# Editing a minibinder against a Mesorhizobium DUF982 protein

The target was a DUF982 domain-containing protein from Mesorhizobium.

Target sequence: MASLWFVPPVFVKTETEGARHGCSNARAALEQLKTWTRRGPHWHKAWTLCLSALEGDPIDPHVIRKAFVAAAKEAEMYLSPE

Starting binder: MSIEELIFSLPPTDEGEKRLMDLAEAVLSDKAFKRFMKWYGKNGLKKSFEEIKEEFIKILEEDQ

Here is the predicted structure of the unmutated complex.
Amino acid sequence: MASLWFVPPVFVKTETEGARHGCSNARAALEQLKTWTRRGPHWHKAWTLCLSALEGDPIDPHVIRKAFVAAAKEAEMYLSPE
Amino acid sequence: MSIEELIFSLPPTDEGEKRLMDLAEAVLSDKAFKRFMKWYGKNGLKKSFEEIKEEFIKILEEDQ
């Protein structure tokens, strides 16, 4: 599966304040989505796209990354790159 | 308490829904959990929490 990487990675908050986690692909994104309690429309879109990608559907990683960023912002877990 | 009783005790909140998904991951086989995850991604926003519980129970019964 060519071009599966998020470029750049998406950084999200962890349970530890001040710590961050870098998500570089759909599998990493799916694991983060499981840990979040806020599950609105952006969460469900990202969830569905990540699952489809892991089943081998040819989804542009940029599309998945964008959906995951929106889900992270919805859950207030997103960390802007600095 | 039974699995079904635990499921029906979960509150209709974001945290209750997360706990339902955590429970599903713990008790379903990998195949059944993937089935539930796919269903949930497509249906979770448009179904009531009670309907989500019912789907989990359906999948759980078929997994046994």
């Amino acid at each position: 599966m060519a071009s599966l990487w998020f470029v750049p990675p998406v950084f999200v908050k962890t349970e530890t304040e001040g710590a961050r986690h870098g998500c570089s692909n759909a599998r990493a994104a799916l694991e983060q989505l499981k840990t979040w309690t806020r599950r609105g429309p952006h969460w469900h879109k990202a969830w569905t796209l990540c699952l489809s990608a892991l089943e081998g559907d040819p989804i542009d990683p940029h599309v998945i990354r964008k959906a995951f960023v929106a889900a992270a912002k919805e859950a207030e877990m997103y960390l802007s790159p600095e | 308490m039974s699995i079904e009783e635990l499921i029906f005790s979960l509150p209709p909140t974001d945290e209750g829904e997360k706990r339902l998904m955590d429970l599903a991951e713990a008790v379903l086989s990998d195949k059944a959990f993937k089935r539930f995850m796919k269903w949930y991604g497509k249906n979770g926003l448009k179904k009531s929490f009670e309907e989500i519980k019912e789907e989990f129970i359906k999948i759980l019964e078929e997994d046994q």

All structures and binding changes here came from a computational model scoring predicted interfaces, not from measurement.

## 1. D14L + E25A

This mutant was far less likely to bind than the starting design, by the model. Both edits lay in the binder's second helix, where Asp14 had rested against target Thr37 and Glu25 had formed a salt bridge with target Lys34. Leucine and alanine removed two negative charges facing a basic stretch of the target, and no reliable complex was predicted. Either loss could have been responsible.

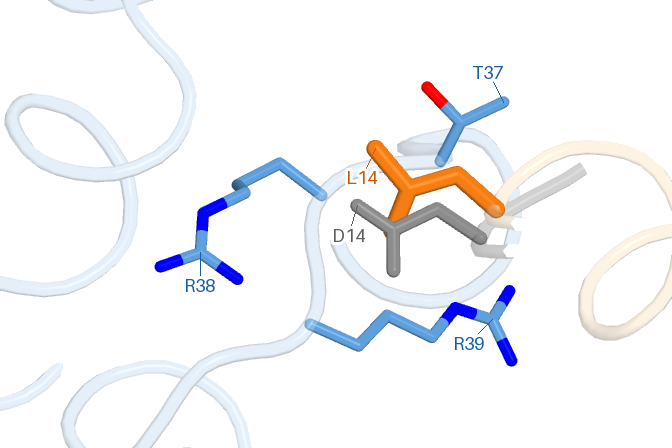
D14L laid onto the earlier design's pose near target Thr37, Arg38 and Arg39, with the old side chain gray, the new one orange and target residues blue. The close-ups each come from a single predicted structure, whose polar contacts are dashed; the discussion ignores those that don't recur across predictions.

## 2. M37F

On its own, M37F was far inferior by the score. Met37, in the binder's third helix, had packed against target Trp47 and Leu51 and hydrogen-bonded to Trp47 through its backbone. Phenylalanine kept the hydrophobic character, yet the binder found no settled position. A flexible methionine probably fitted this surface in a way that a rigid ring could not.

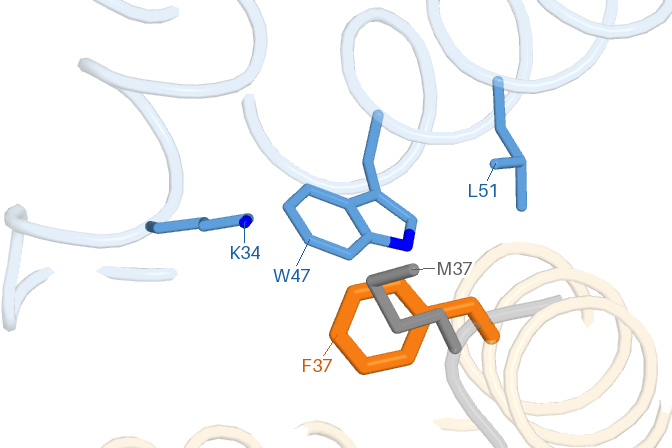
M37F with target Lys34, Trp47 and Leu51.

## 3. K18E + Y40L

The model made this pair much less likely to bind, and could not dock it convincingly. Binder Lys18 had lain across target Thr35, Thr37 and Arg39, while binder Tyr40 had packed against Trp43 and His44, with a backbone hydrogen bond to the latter. Reversing a charge and removing an aromatic ring disturbed two separate patches, so the effects could not be separated.

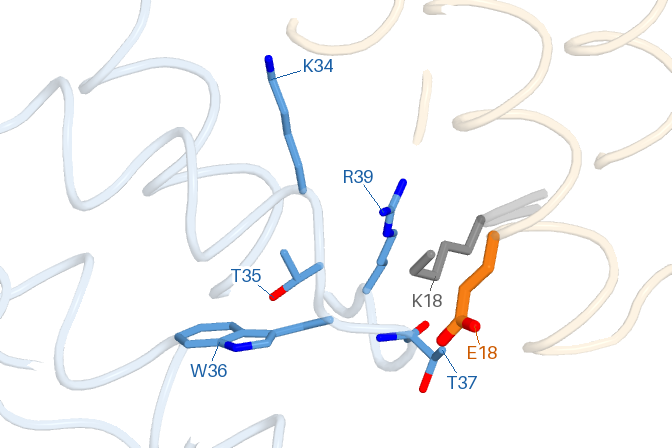
K18E laid onto the earlier design's pose, with target Lys34, Thr35, Trp36, Thr37 and Arg39.

## 4. M37F + K38N

Combining M37F with K38N gave a mutant far inferior by the score. Binder Lys38 had made a salt bridge with target Glu55, which the short, neutral asparagine could not reproduce. The pose was uncertain, but M37F had done as much alone, so this said little about position 38.

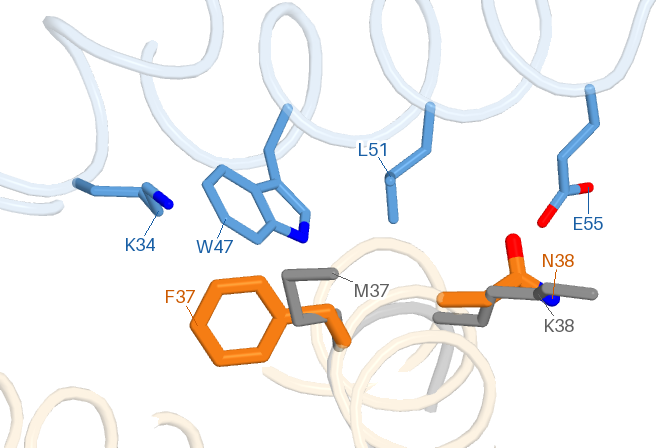
M37F + K38N with target Lys34, Trp47, Leu51 and Glu55.

## 5. E15Y + L45D

By the model, this mutant was less likely to bind than the parent sequence. Binder Glu15 had only grazed target Thr37, whereas Leu45, in the third helix, had covered target Gly40, Pro41 and His44. No dependable pose emerged. Placing a carboxylate against that largely nonpolar patch seemed the likelier cause, since it would have to shed water with little in return.

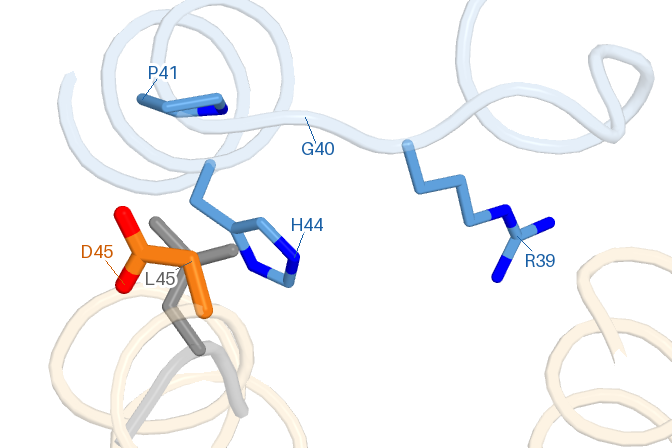
L45D with target Arg39, Gly40, Pro41 and His44.

## 6. E15Y + K38H

Pairing E15Y with K38H left the score about level, and the parent sequence was retained. Binder Tyr15 skimmed target Thr37 just as glutamate had, which strengthened the suspicion against L45D in the previous mutant. His38 gave up the salt bridge to target Glu55 and leaned on Leu51 instead. Ring packing apparently could stand in for the ion pair.

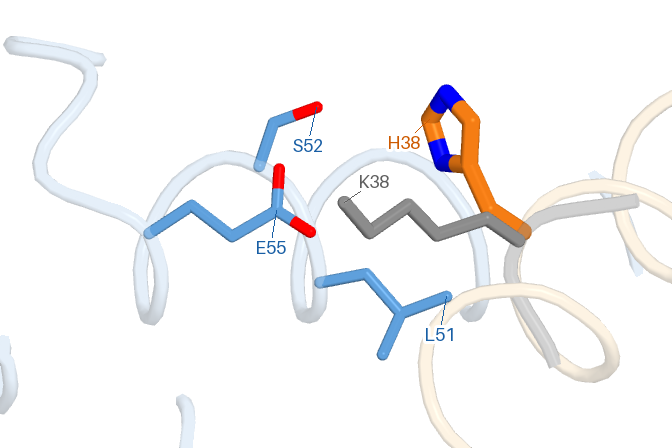
K38H with target Leu51, Ser52 and Glu55.

## 7. K18Q + L45K

These edits together were far inferior by the score, with no trustworthy placement of the binder. Glutamine shortened and neutralized the binder side chain that had spanned target Thr35, Thr37 and Arg39. Lysine put a charge where leucine had covered target Gly40, Pro41 and His44. Either charge at position 45 had now accompanied a decline, though never as the only edit.

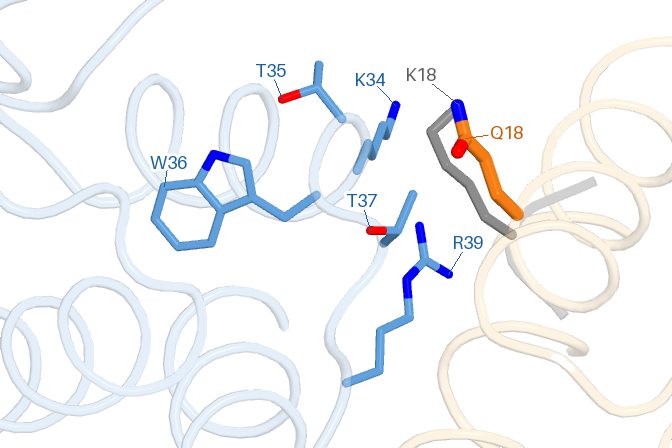
K18Q laid onto the earlier design's pose, with target Lys34, Thr35, Trp36, Thr37 and Arg39.

## 8. E15Q + E17N

The model judged this mutant more likely to bind, and it became the parent sequence. Both positions remained at the fringe of the interface, binder Gln15 brushing target Thr37 and Asn17 brushing Arg39, as the glutamates had. The new contact was a salt bridge from the unedited binder Asp14 to target Arg38. Removing two neighboring negative charges may have let Asp14 settle differently, though the edits' own contacts did not explain the gain.

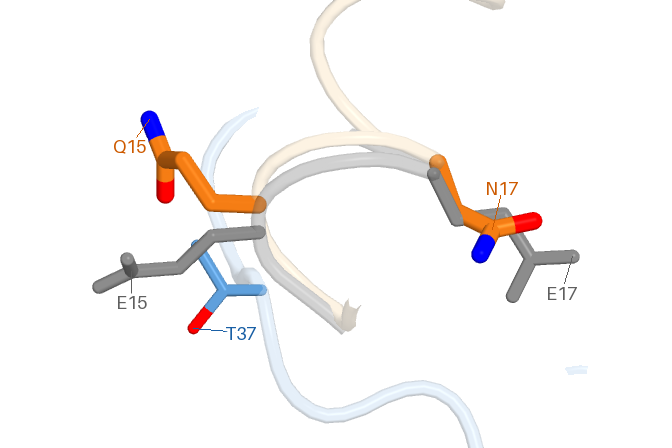
E15Q + E17N with target Thr37.

## 9. E25Q + M37W

Against the new parent sequence, E25Q + M37W was far less likely to bind, by the model. Glutamine kept the shape of binder Glu25 but lacked the charge to pair with target Lys34. Tryptophan put a still larger ring where methionine had met target Trp47 and Leu51. The unresolved pose echoed M37F, although the lost charge could also have contributed.

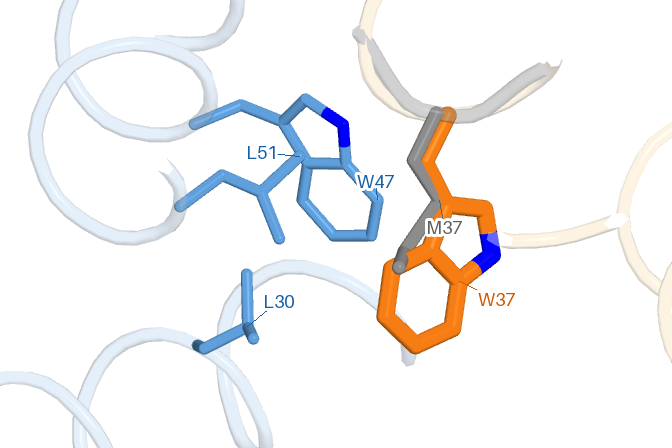
M37W with target Leu30, Trp47 and Leu51.

## 10. K38W

The single edit K38W proved far superior by the score and was carried forward. Where binder Lys38 had reached only target Glu55, the indole spread across Thr48, Leu51, Ser52 and Glu55, two turns of a target helix. Glu55 still had a salt-bridge partner, because the binder's own Lys34 took over that role. The bridge from binder Asp14 to target Arg38 was lost, but the broader packing and replacement ion pair apparently more than compensated.

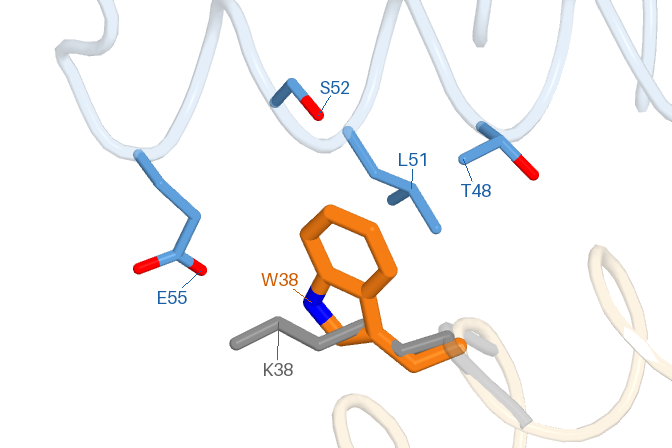
K38W with target Thr48, Leu51, Ser52 and Glu55.

## 11. D14Y + K34N

This mutant fell far below the parent sequence by the score. Tyrosine replaced the small, acidic binder Asp14 beside target Thr37, and asparagine removed the charge with which binder Lys34 had just engaged target Glu55. The binder could no longer be placed with confidence. Charge complementarity had probably suffered on both helices.

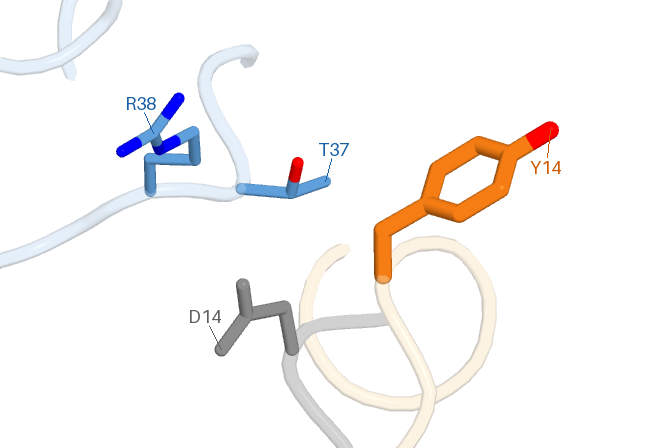
D14Y with target Thr37 and Arg38.

## 12. D14Y + G41Y

With G41Y as its partner, D14Y gave a mutant much less likely to bind, by the model, and no clear pose. Binder Gly41 had sat in light contact with target His44, Trp47 and Thr48. Glycine lets helices approach closely, so a tyrosine there may have wedged them apart. The change beside target Thr37 was an equally possible cause.

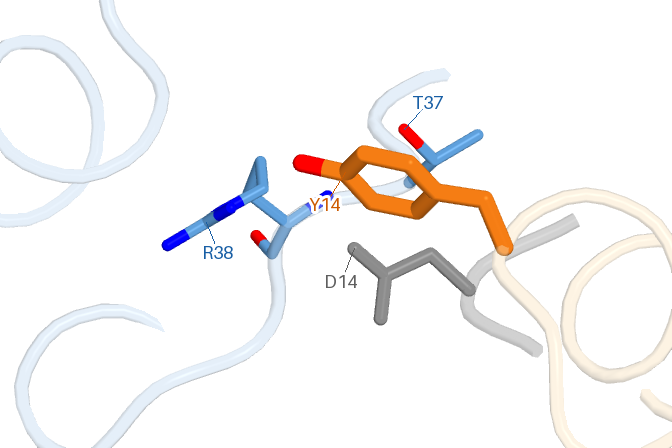
D14Y laid onto the earlier design's pose, with target Thr37 and Arg38.

## 13. W38F + L45V

Although conservative, these edits were far inferior by the score. The binder still docked, but each smaller side chain covered less. Phe38 kept target Leu51, Ser52 and Glu55 and lost Thr48; Val45 kept target Pro41 and His44 and lost Gly40. Hydrophobic character alone seemed insufficient, with reach mattering at one or both sites.

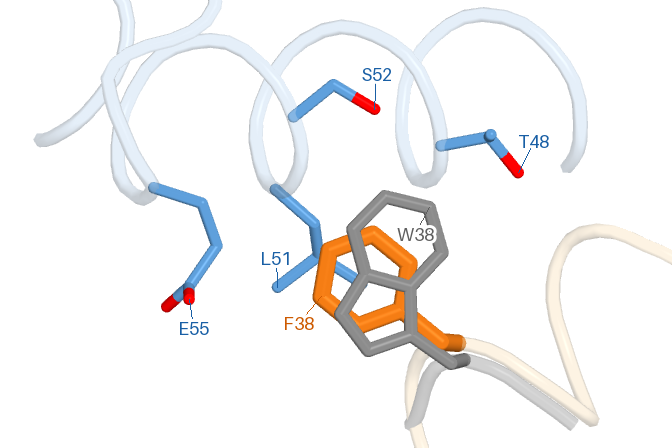
W38F with target Thr48, Leu51, Ser52 and Glu55.

## 14. K18T + W38L

By the model, K18T + W38L was far less likely to bind, and its position on the target was uncertain. Threonine was probably too short to follow binder Lys18 across target Thr35, Thr37 and Arg39. Leucine lacked the broad, flat face that binder Trp38 had laid on the helix from Thr48 to Glu55. Both edits plausibly cost packing.

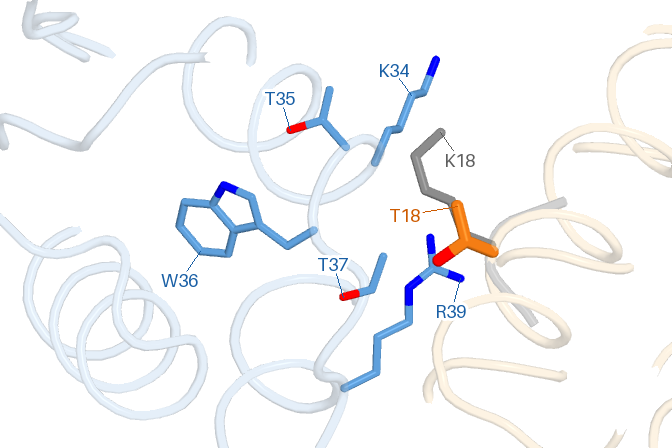
K18T with target Lys34, Thr35, Trp36, Thr37 and Arg39.

## 15. D14E + R19E

This mutant came out superior by the score and replaced the parent sequence. One methylene longer than aspartate, binder Glu14 kept the contact with target Thr37, packed against Arg38 and restored the salt bridge to it. Binder position 19 had no persistent target contact as either arginine or glutamate. The contacts pointed to D14E, but R19E might have helped by making the binder more negative near a basic loop.

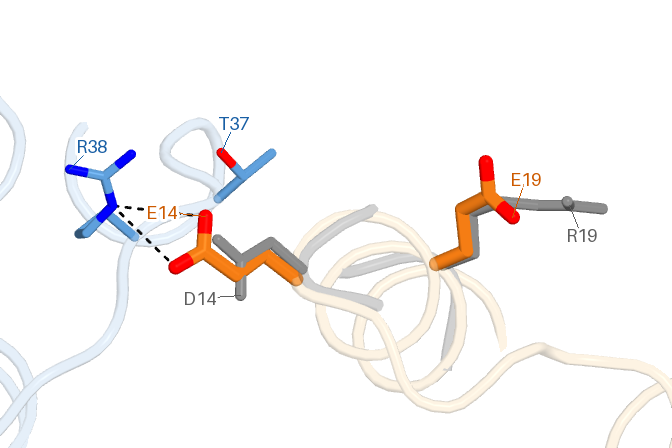
D14E + R19E with target Thr37 and Arg38.

## 16. E25S

E25S alone made the binder far less likely to bind, by the model. Binder Glu25 had both packed against target Lys34 and formed a salt bridge with it, whereas serine made no lasting contact. This isolated the importance of Glu25 and suggested that its loss had also hurt the earlier alanine and glutamine mutants.

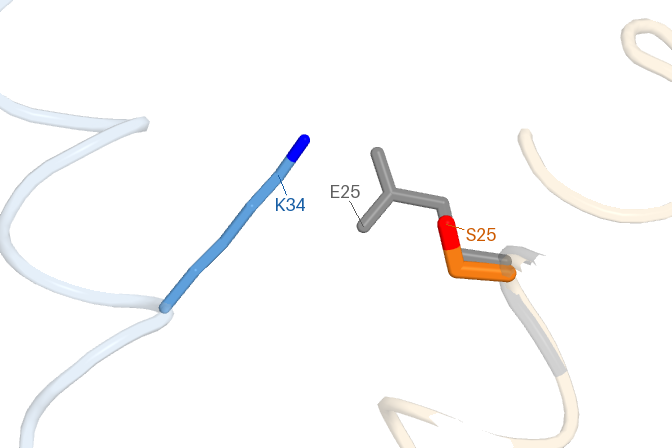
E25S with target Lys34.

## 17. E14M + D22S

The score rated this pair far inferior, and no credible pose was found. Methionine offered length at binder position 14 but no charge for target Arg38. Serine removed another acid, binder Asp22, which had only just reached target Lys34. The broken salt bridge was the more obvious suspect, though a weaker overall attraction may have added to it.

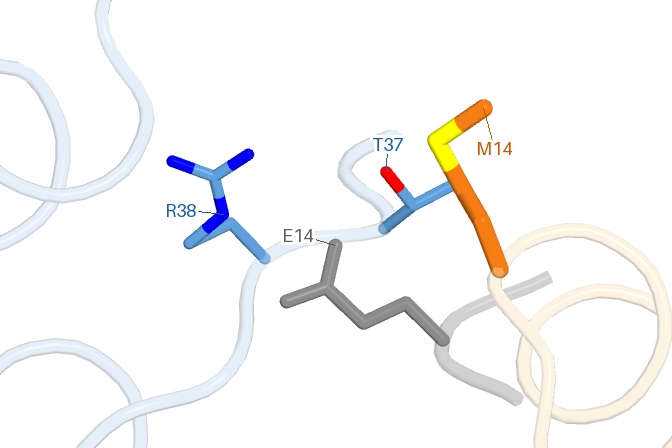
E14M laid onto the earlier design's pose, with target Thr37 and Arg38.

## 18. E25Y + Y40F

This mutant was much less likely to bind, by the model, and lacked a well-defined pose. Tyrosine removed binder Glu25's ion pair with target Lys34, while phenylalanine kept the ring that had met target Trp43 and His44 and dropped only its hydroxyl. Given E25S, the edit at position 25 could have sufficed, so the hydroxyl's value remained unknown.

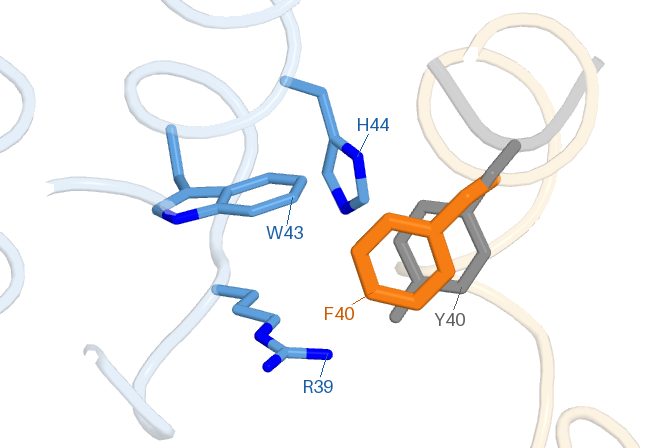
Y40F with target Arg39, Trp43 and His44.

## The final design

The best design carried D14E + E15Q + E17N + R19E + K38W. It was far superior to the starting binder by the score, with a confidently predicted interface.

Final binder: MSIEELIFSLPPTEQGNKELMDLAEAVLSDKAFKRFMWWYGKNGLKKSFEEIKEEFIKILEEDQ

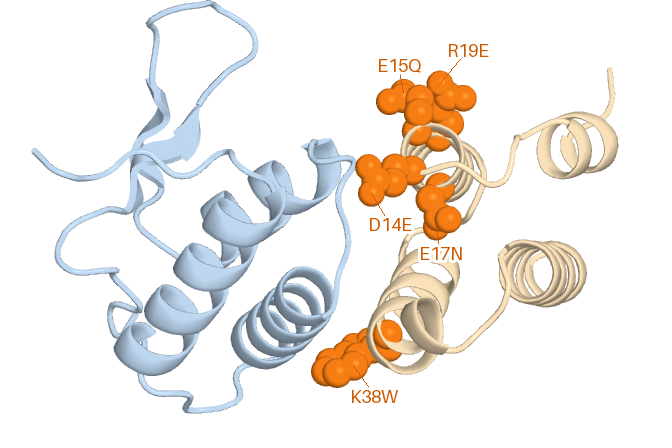
The whole final complex, with the target pale blue, the binder pale orange and the side chains that differ from the start as orange spheres.

## What this target wants from a binder

The predictions favored acids on the binder's second helix, placed to reach the target's basic residues: Glu14 for Arg38 and Glu25 for Lys34. Between them, the long Lys18 lay across target Thr35, Thr37 and Arg39, and Met21 packed on target Trp47. Fringe positions 15 and 17 accepted neutral amides.

On the third helix, they favored well-fitted packing. Binder Trp38, spanning target Thr48, Leu51, Ser52 and Glu55, gave the clearest single gain, with binder Lys34 pairing with Glu55 beside it. The flexible Met37 suited target Trp47 and Leu51, the aromatic Tyr40 met Trp43 and His44, and Leu45 covered Gly40, Pro41 and His44.

The firmest predicted warnings, from single edits, were against a rigid ring at binder position 37 and against losing Glu25. Paired edits argued more tentatively against neutralizing position 14 or 34, replacing Lys18 or Tyr40, shrinking Trp38, adding bulk at Gly41, and shortening or charging Leu45.